Client: The target is a bacterial xylose isomerase-like TIM barrel domain-containing protein.
Target sequence: MIKLATMTSVCPDWTLDEVIDGMKRHGYTGLEPRAGWGHASGIELDMSASDRDALRSRLEGEGLEICCIATGAQFATVEQEELEKTIAEANAGIDLAGDLGAPYVRTFGGARGGGEFNGIVHRTAEAYKQVMDHAAERNVTVLFETHDEWCVSAQVRAVVERVSHPNLRVLWDLMHPQRFMERPAETMATIGHLTAHLHAHDGLYDTPEGRITTVGLGEGTIDHETPLRLLNEWGFDGYFSLEVIHAVGSEHDADGVLAQYAEGFKKILLNLGDPLRQQ
Starting minibinder: GMTDLEVLERMYSVHSARLDMFKAKFERLKRQGAPKENIEYVEREVKETRAFVEQLRREIEKARQ

Here is the predicted structure of the unmutated complex.
């Protein structure tokens, strides 16, 4: 059964207590901290060992779990200094995930850089290889997200296959391949078997600047039902993680977004022919 | 797994569809009298996407040899 999670980006100004209360109020069981963005919940790459232990114990006691640590690490970088920073950030994320009992760390490709496409794939794969031993030691899987210049699922798959390591898998963001005119069935056929975690938000993506206008689940143009149907039939039992992003300190309705996405997610599951009766 | 050629062909197909979308958007914004900066943005996207599609086409030809 596909489970429901939220990123801390929905509620960047909420304390940990407020995040936990909101999750319980709306039926979220997974939390995906966005580490490196200064969210008020305080789940960051520099947390002390004792704070990590306390957080893990707290969430277990609430029947909640950290499902993924979302870092900003970008592995397609061509600059050696930036690559060193990316590796350091990813390793810190791997350590945080390992300490918190989280199975995944999200990473990006980032800007592709110049050169032939296959050369870019090889360079990116070599960069990912540099964190695979550490990921394996911590029993953490690094996820390459279909995002930024890497929205075509075949190119993400090409990197994962060249690394050829059990601790590198895919995070399928349900919006971004569709923004690149890739149909959900194509994405499923390409990376479904490599997918460990999902990001989801709905939006209107045909704007003059190419910006995504975030809307409620089911209110935009992104098809969430087809990929969830295909993944469910495949036996995927990971998280649908809500990725609505509010700026720290902005006016926003975090609780309303959590409520709306939880209701929308339950409606999609009902449509898949999962248990229709909520007790 | 996917071969290098299969990956390139998928990239080409997807970005060709995006190029068509940007070309249609460019024509629509011109007809509607949209602000100049919006038209210029889309024109830049057309140019950049066309260049990338052409790069992918050349790489596909090399891979088929």
């Amino acid at each position: 059964m596909i489970k429901l999670a939220t990123m801390t980006s929905v509620c960047p100004d909420w304390t940990l207590d407020e995040v936990i209360d909101g999750m319980k109020r709306h039926g979220y069981t997974g939390l995906e901290p966005r580490a490196g963005w200064g969210h008020a919940s305080g789940i960051e790459l520099d947390m002390s060992a004792s704070d990590r232990d306390a957080l893990r114990s707290r969430l277990e006691g609430e029947g909640l779990e950290i499902c993924c640590i979302a870092t900003g690490a970008q592995f397609a970088t061509v600059e050696q200094e930036e690559l060193e920073k990316t590796i350091a950030e990813a390793n810190a994320g791997i350590d945080l995930a390992g300490d918190l009992g989280a199975p995944y760390v999200r990473t990006f490709g980032g800007a592709r850089g110049g050169g032939e496409f296959n050369g870019i794939v090889h360079r990116t794969a070599e960069a990912y290889k540099q964190v695979m031993d550490h990921a394996a030691e911590r029993n953490v899987t690094v996820l390459f997200e279909t995002h930024d210049e890497w929205c075509v699922s075949a190119q993400v798959r090409a990197v994962v296959e060249r690394v050829s390591h059990p601790n590198l898998r895919v995070l399928w963001d349900l919006m971004h391949p569709q923004r690149f005119m890739e149909r959900p069935a194509e994405t499923m056929a390409t990376i479904g078997h490599l997918t460990a975690h999902l990001h989801a938000h709905d939006g209107l993506y045909d704007t003059p600047e190419g910006r995504i206008t975030t809307v409620g689940l089911g209110e935009g143009t992104i098809d969430h039902e087809t990929p969830l149907r295909l993944l469910n039939e495949w036996g995927f039992d990971g998280y649908f993680s809500l990725e609505v992003i509010h700026a720290v300190g902005s006016e926003h309705d975090a609780d309303g977004v959590l409520a709306q996405y939880a209701e929308g997610f339950k409606k999609i599951l009902l449509n898949l022919g999962d248990p229709l009766r909520q007790q | 797994g996917m071969t290098d050629l299969e990956v390139l062909e998928r990239m080409y197909s997807v970005h060709s569809a995006r190029l068509d979308m940007f070309k249609a958007k460019f024509e629509r914004l011109k007809r509607q009298g949209a602000p100049k900066e919006n038209i210029e943005y889309v024109e830049r996207e057309v140019k950049e996407t066309r260049a990338f599609v052409e790069q992918l086409r050349r790489e596909i030809e090399k891979a088929r040899q």

Consultant: All structures and binding outcomes here are computed, not measured.

Client: If the binder acquires alanine in place of Met21 and glutamate in place of Lys36, which way does binding move?

Consultant: Probably nowhere, so the starting design remains the running best. Neither position, in the first and second helix respectively, touches the target steadily before or after. Binder Lys25 loses its salt bridge to target Asp206 at no evident cost.

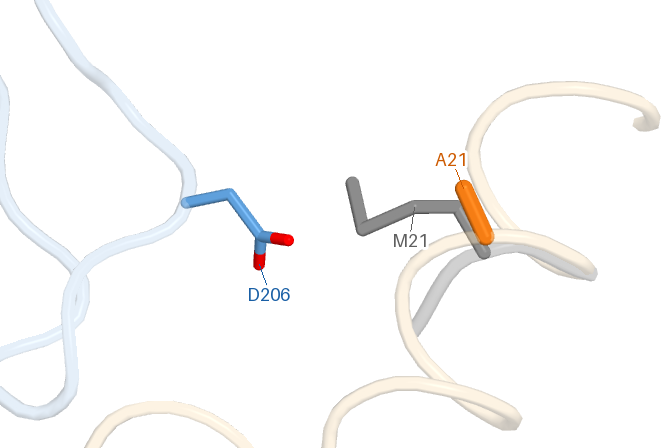
Alanine in place of Met21, with target Asp206; old side chains are gray, new ones orange and target residues blue. Throughout, dashed lines are the polar contacts of just the one model drawn; only those that persist from model to model count as bonds in the text.

Client: Could isoleucine in place of both Met2 and Val7, methionine in place of Asp4 and asparagine in place of Arg18 cost some grip?

Consultant: Yes, the predicted grip loosens drastically, leaving no reliable pose. In the running best, loop residue Met2 and first-helix Val7 lie against target Ala154, Asp4 pairs with target Arg162, and Arg18 meets target Phe180. Losing that charge pair may contribute, but no swap is isolated.

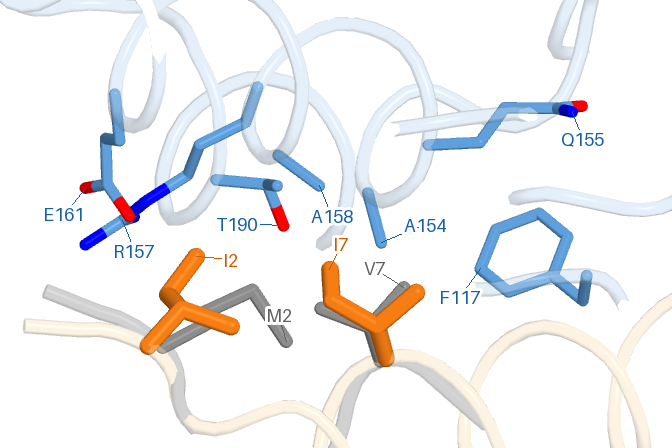
Isoleucine in place of Val7 and Met2, overlaid on the earlier pose near target Phe117, Ala154 and Arg157.

Client: Any penalty from serine in place of Asp4 and tyrosine in place of Phe52?

Consultant: Yes, a large predicted penalty, with no dependable placement. Serine cannot reproduce Asp4's salt bridge, while tyrosine adds a hydroxyl where second-helix Phe52 leans on target Arg112. Either could matter.

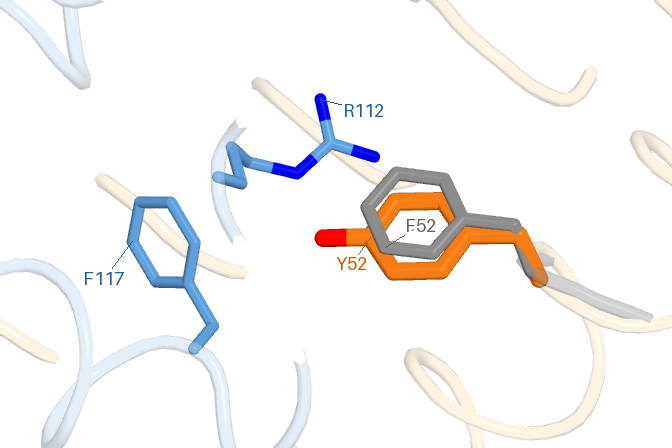
Tyrosine in place of Phe52, overlaid on the earlier pose near target Arg112 and Phe117.

Client: With aspartate in place of Gly1 and histidine in place of Arg10, does it bind less well?

Consultant: Yes, far less well in the prediction, and its position becomes uncertain. Terminal Gly1 grazes target Arg157 and Glu161, the latter a possible source of repulsion for aspartate. First-helix Arg10 hydrogen-bonds to target Thr190, which shorter histidine may not reach.

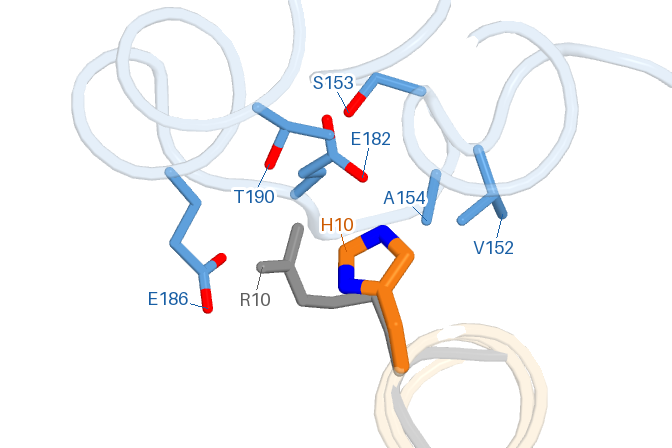
Histidine in place of Arg10, overlaid on the earlier pose near target Ala154, Glu186 and Thr190.

Client: Do arginine in place of Leu8 and serine in place of Met11 compromise binding?

Consultant: Yes, severely in the model, with no convincing pose. Both original first-helix residues cover target Phe117, and Met11 also reaches Val152 and Gln155. Charged or small polar side chains plausibly suit this greasy patch poorly.

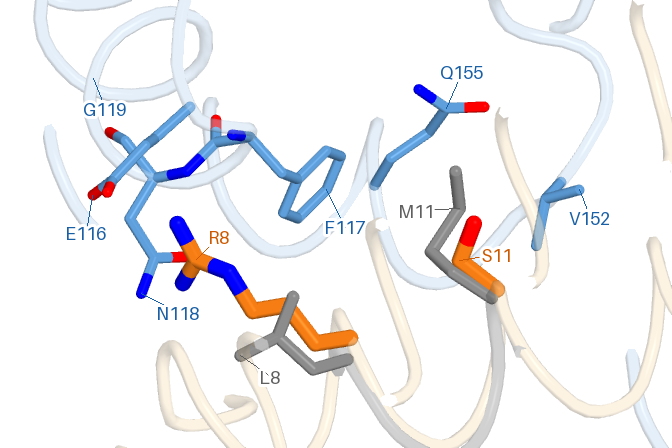
Serine in place of Met11 and arginine in place of Leu8, overlaid on the earlier pose near target Phe117 and Val152.

Client: Given phenylalanine in place of His15 and aspartate in place of Phe52, which way does binding move?

Consultant: Upward, most likely, making this the running best. First-helix His15 touches only target Phe180, whereas phenylalanine also reaches Phe117 and Val152. Asp52 turns simple contact with target Arg112 into a salt bridge and touches Phe117. Both hydrophobic cover and charge pairing could help.

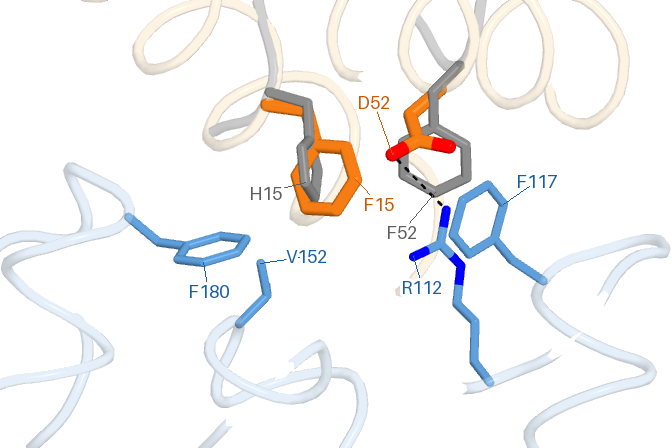
Phenylalanine in place of His15 and aspartate in place of Phe52, with target Arg112, Phe117, Val152 and Phe180.

Client: Could leucine in place of Arg10 and methionine in place of Gln55 cost some grip?

Consultant: Yes, the modelled grip loosens. Leucine retains target Ala154 but gives up the Thr190 hydrogen bond and a salt bridge that Arg10 now makes with Glu186. Second-helix position 55 keeps target Phe117 and adds Glu116, an awkward partner for nonpolar methionine.

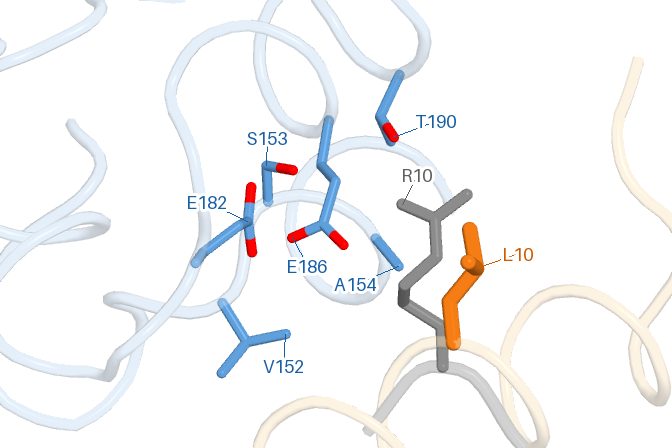
Leucine in place of Arg10, with target Ala154, Glu186 and Thr190.

Client: Any penalty from leucine in place of Arg10 with glutamate in place of Arg50?

Consultant: None predicted, and no bonus, so the running best stands. Leucine sheds the same bonds, and second-helix position 50 stays clear of the target. This suggests that Arg10's bonds are dispensable and Met55 caused the previous drop, unless Glu50 compensates indirectly.

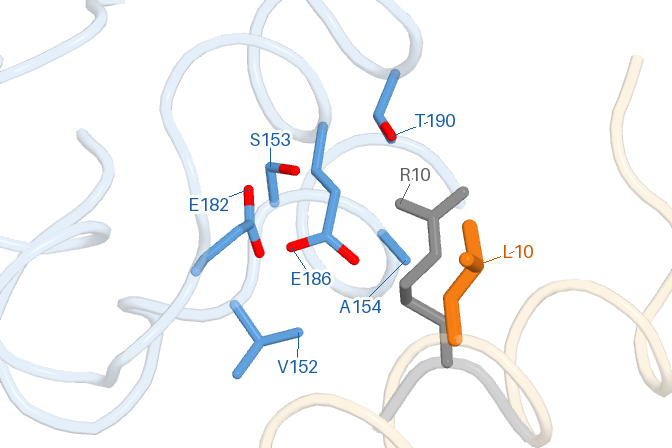
Leucine in place of Arg10, near target Val152, Ala154 and Glu186.

Client: With serine in place of Val7 and alanine in place of Asn38, does it bind less well?

Consultant: Yes, the prediction is much weaker, without a trustworthy pose. Val7 nestles against target Ala154 and Ala158, while second-helix Asn38 hydrogen-bonds to the backbone of target Pro208. Serine is less hydrophobic, and alanine's side chain cannot make that bond.

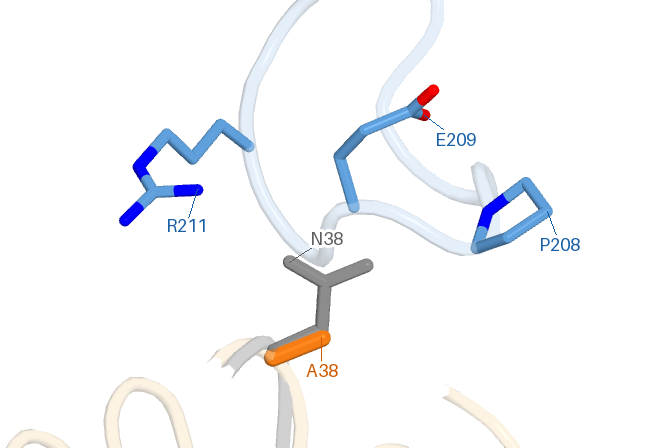
Alanine in place of Asn38, overlaid on the earlier pose near target Pro208, Glu209 and Arg211.

Client: Do glycine in place of Met21 and glutamate in place of Ala34 compromise binding?

Consultant: No, predicted binding about matches the running best, which stays. Glycine drops the contact Met21 now has with target Met181, while loop residue Glu34 settles against target Pro208, which alanine only brushes. Asn38's hydrogen bond also disappears, hinting that Ser7 mattered more in the previous design.

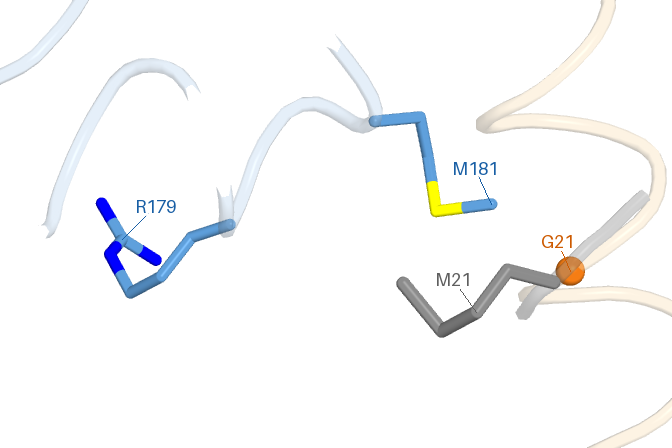
Glycine in place of Met21, with target Arg179 and Met181.

Client: Given phenylalanine in place of Arg10, valine in place of Phe15, threonine in place of Arg18 and alanine in place of Leu56, where does binding go?

Consultant: Sharply downward, most likely, and the pose is unresolved. Phe15 and second-helix Leu56 cover target Phe117, and Arg18 bonds to the backbone of target Arg179. Smaller replacements probably leave gaps, though a ring at position 10 could also interfere.

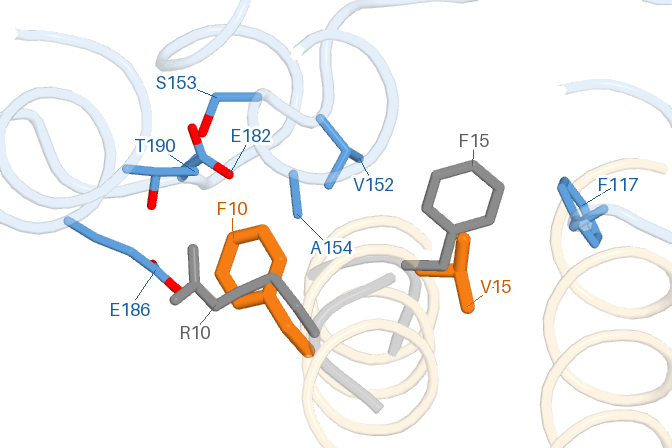
Phenylalanine in place of Arg10 and valine in place of Phe15, overlaid on the earlier pose near target Phe117, Val152 and Glu186.

Client: Could glutamine in place of Met2, tyrosine in place of both Asp4 and Arg10, and methionine in place of Asp52 cost some grip?

Consultant: Yes, much of the computed grip goes, along with any clear pose. The swaps remove the charges that pair with target Arg162, Glu186 and Arg112, a plausible combined cause.

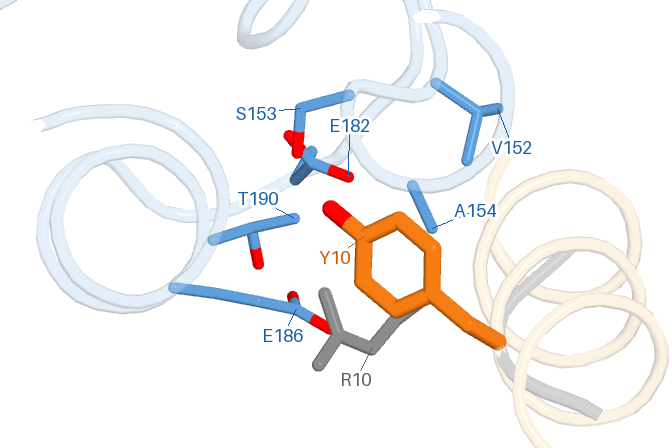
Tyrosine in place of Arg10, overlaid on the earlier pose near target Ala154, Glu186 and Thr190.

Client: Any penalty from asparagine in place of Met2, histidine in place of both Asp4 and Met11, and methionine in place of Phe15?

Consultant: Yes, a heavy predicted one, with no settled placement. The Arg162 pairing goes again, and the residues covering target Phe117 and Val152 become more polar at position 11 and nonaromatic at 15. Their separate effects are unknown.

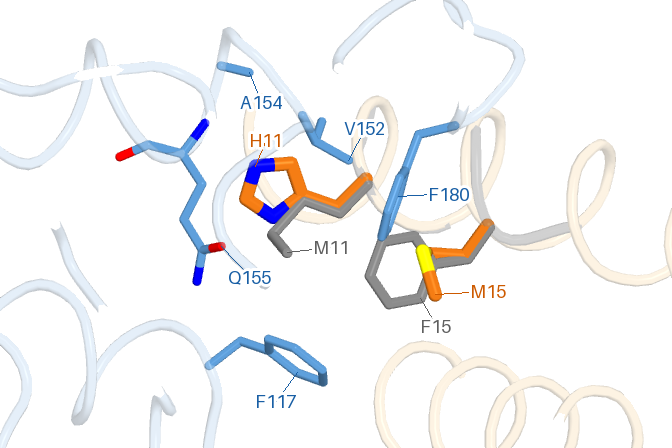
Histidine in place of Met11 and methionine in place of Phe15, overlaid on the earlier pose near target Phe117, Val152 and Phe180.

Client: With leucine in place of Arg10, tyrosine in place of Val14, asparagine in place of Gln32 and lysine in place of Glu45, does it bind less well?

Consultant: No, it is predicted to bind better and becomes the running best, in a shifted pose. First-helix Val14 touches target Val152, Phe180 and Glu182. Tyrosine keeps Glu182, reaches Ala154 and Thr190, and hydrogen-bonds to the Glu186 backbone. Leu10 trades arginine's polar bonds for packing against Ala154 and Thr190, perhaps making room for the ring. Second-helix position 45 newly touches target Phe180, while first-helix position 32 stays clear. No swap earns sole credit.

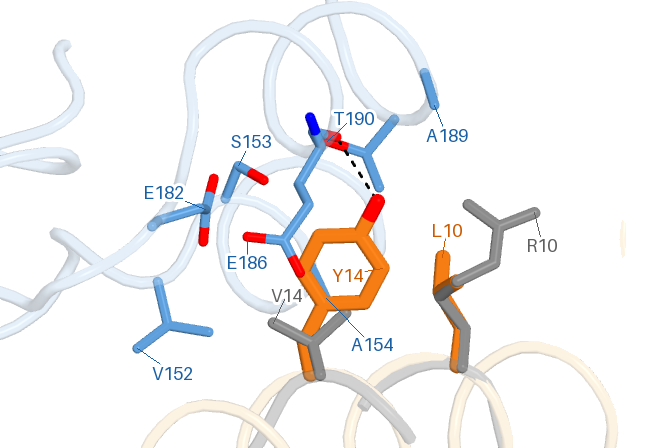
Tyrosine in place of Val14 and leucine in place of Arg10, with the old binder overlaid on the new pose near target Ala154, Glu186 and Thr190.

Client: Do tyrosine in place of Phe15 and tyrosine in place of Lys62 compromise binding?

Consultant: Yes, greatly in the prediction. Tyr15 keeps target Phe117 and Val152 and gains a hydrogen bond to Gln155, but second-helix Tyr62 loses lysine's salt bridge to target Glu116. That loss, or the cost of burying a hydroxyl at position 15, may outweigh the new bond.

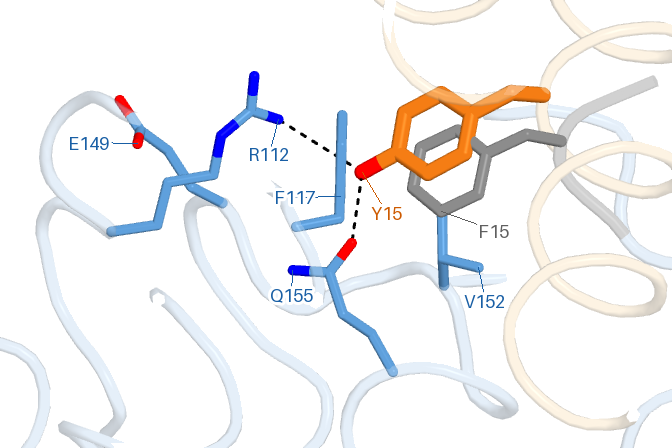
Tyrosine in place of Phe15, with target Phe117, Val152 and Gln155.

Client: Which design is best overall?

Consultant: The one carrying Leu10, Tyr14, Phe15, Asn32, Lys45 and Asp52, with a confidently modelled interface and far better predicted binding than the start.
Final sequence: GMTDLEVLELMYSYFSARLDMFKAKFERLKRNGAPKENIEYVERKVKETRADVEQLRREIEKARQ

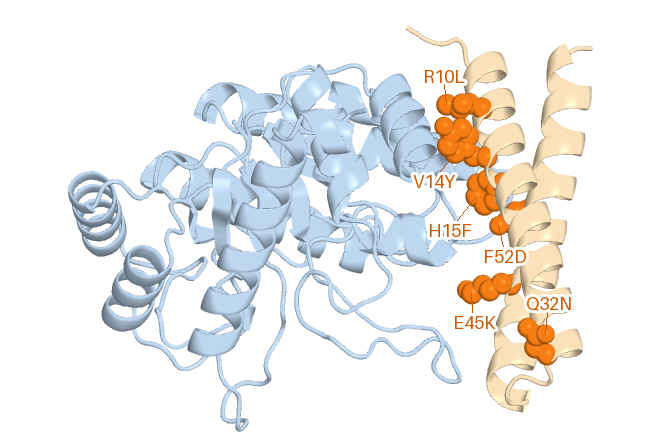
The final complex, with the target pale blue, the binder pale orange and side chains that differ from the start as orange spheres.

Client: What does this target want from a binder?

Consultant: The predictions favor hydrophobic binder residues Val7, Met11, Phe15 and Leu56 over the patch formed by target Phe117, Val152, Ala154 and Ala158, with Leu10 and aromatic Tyr14 extending toward Thr190. Around them, they favor complementary charges: Asp4 for target Arg162, Arg18 for Glu182 and Glu186, Asp52 for Arg112, and Lys62 for Glu116. Position 21 appears tolerant. Since the swaps come in groups, the cautions are inferences: avoid shrinking the hydrophobic core, making it more polar, or removing those charges, especially Asp4.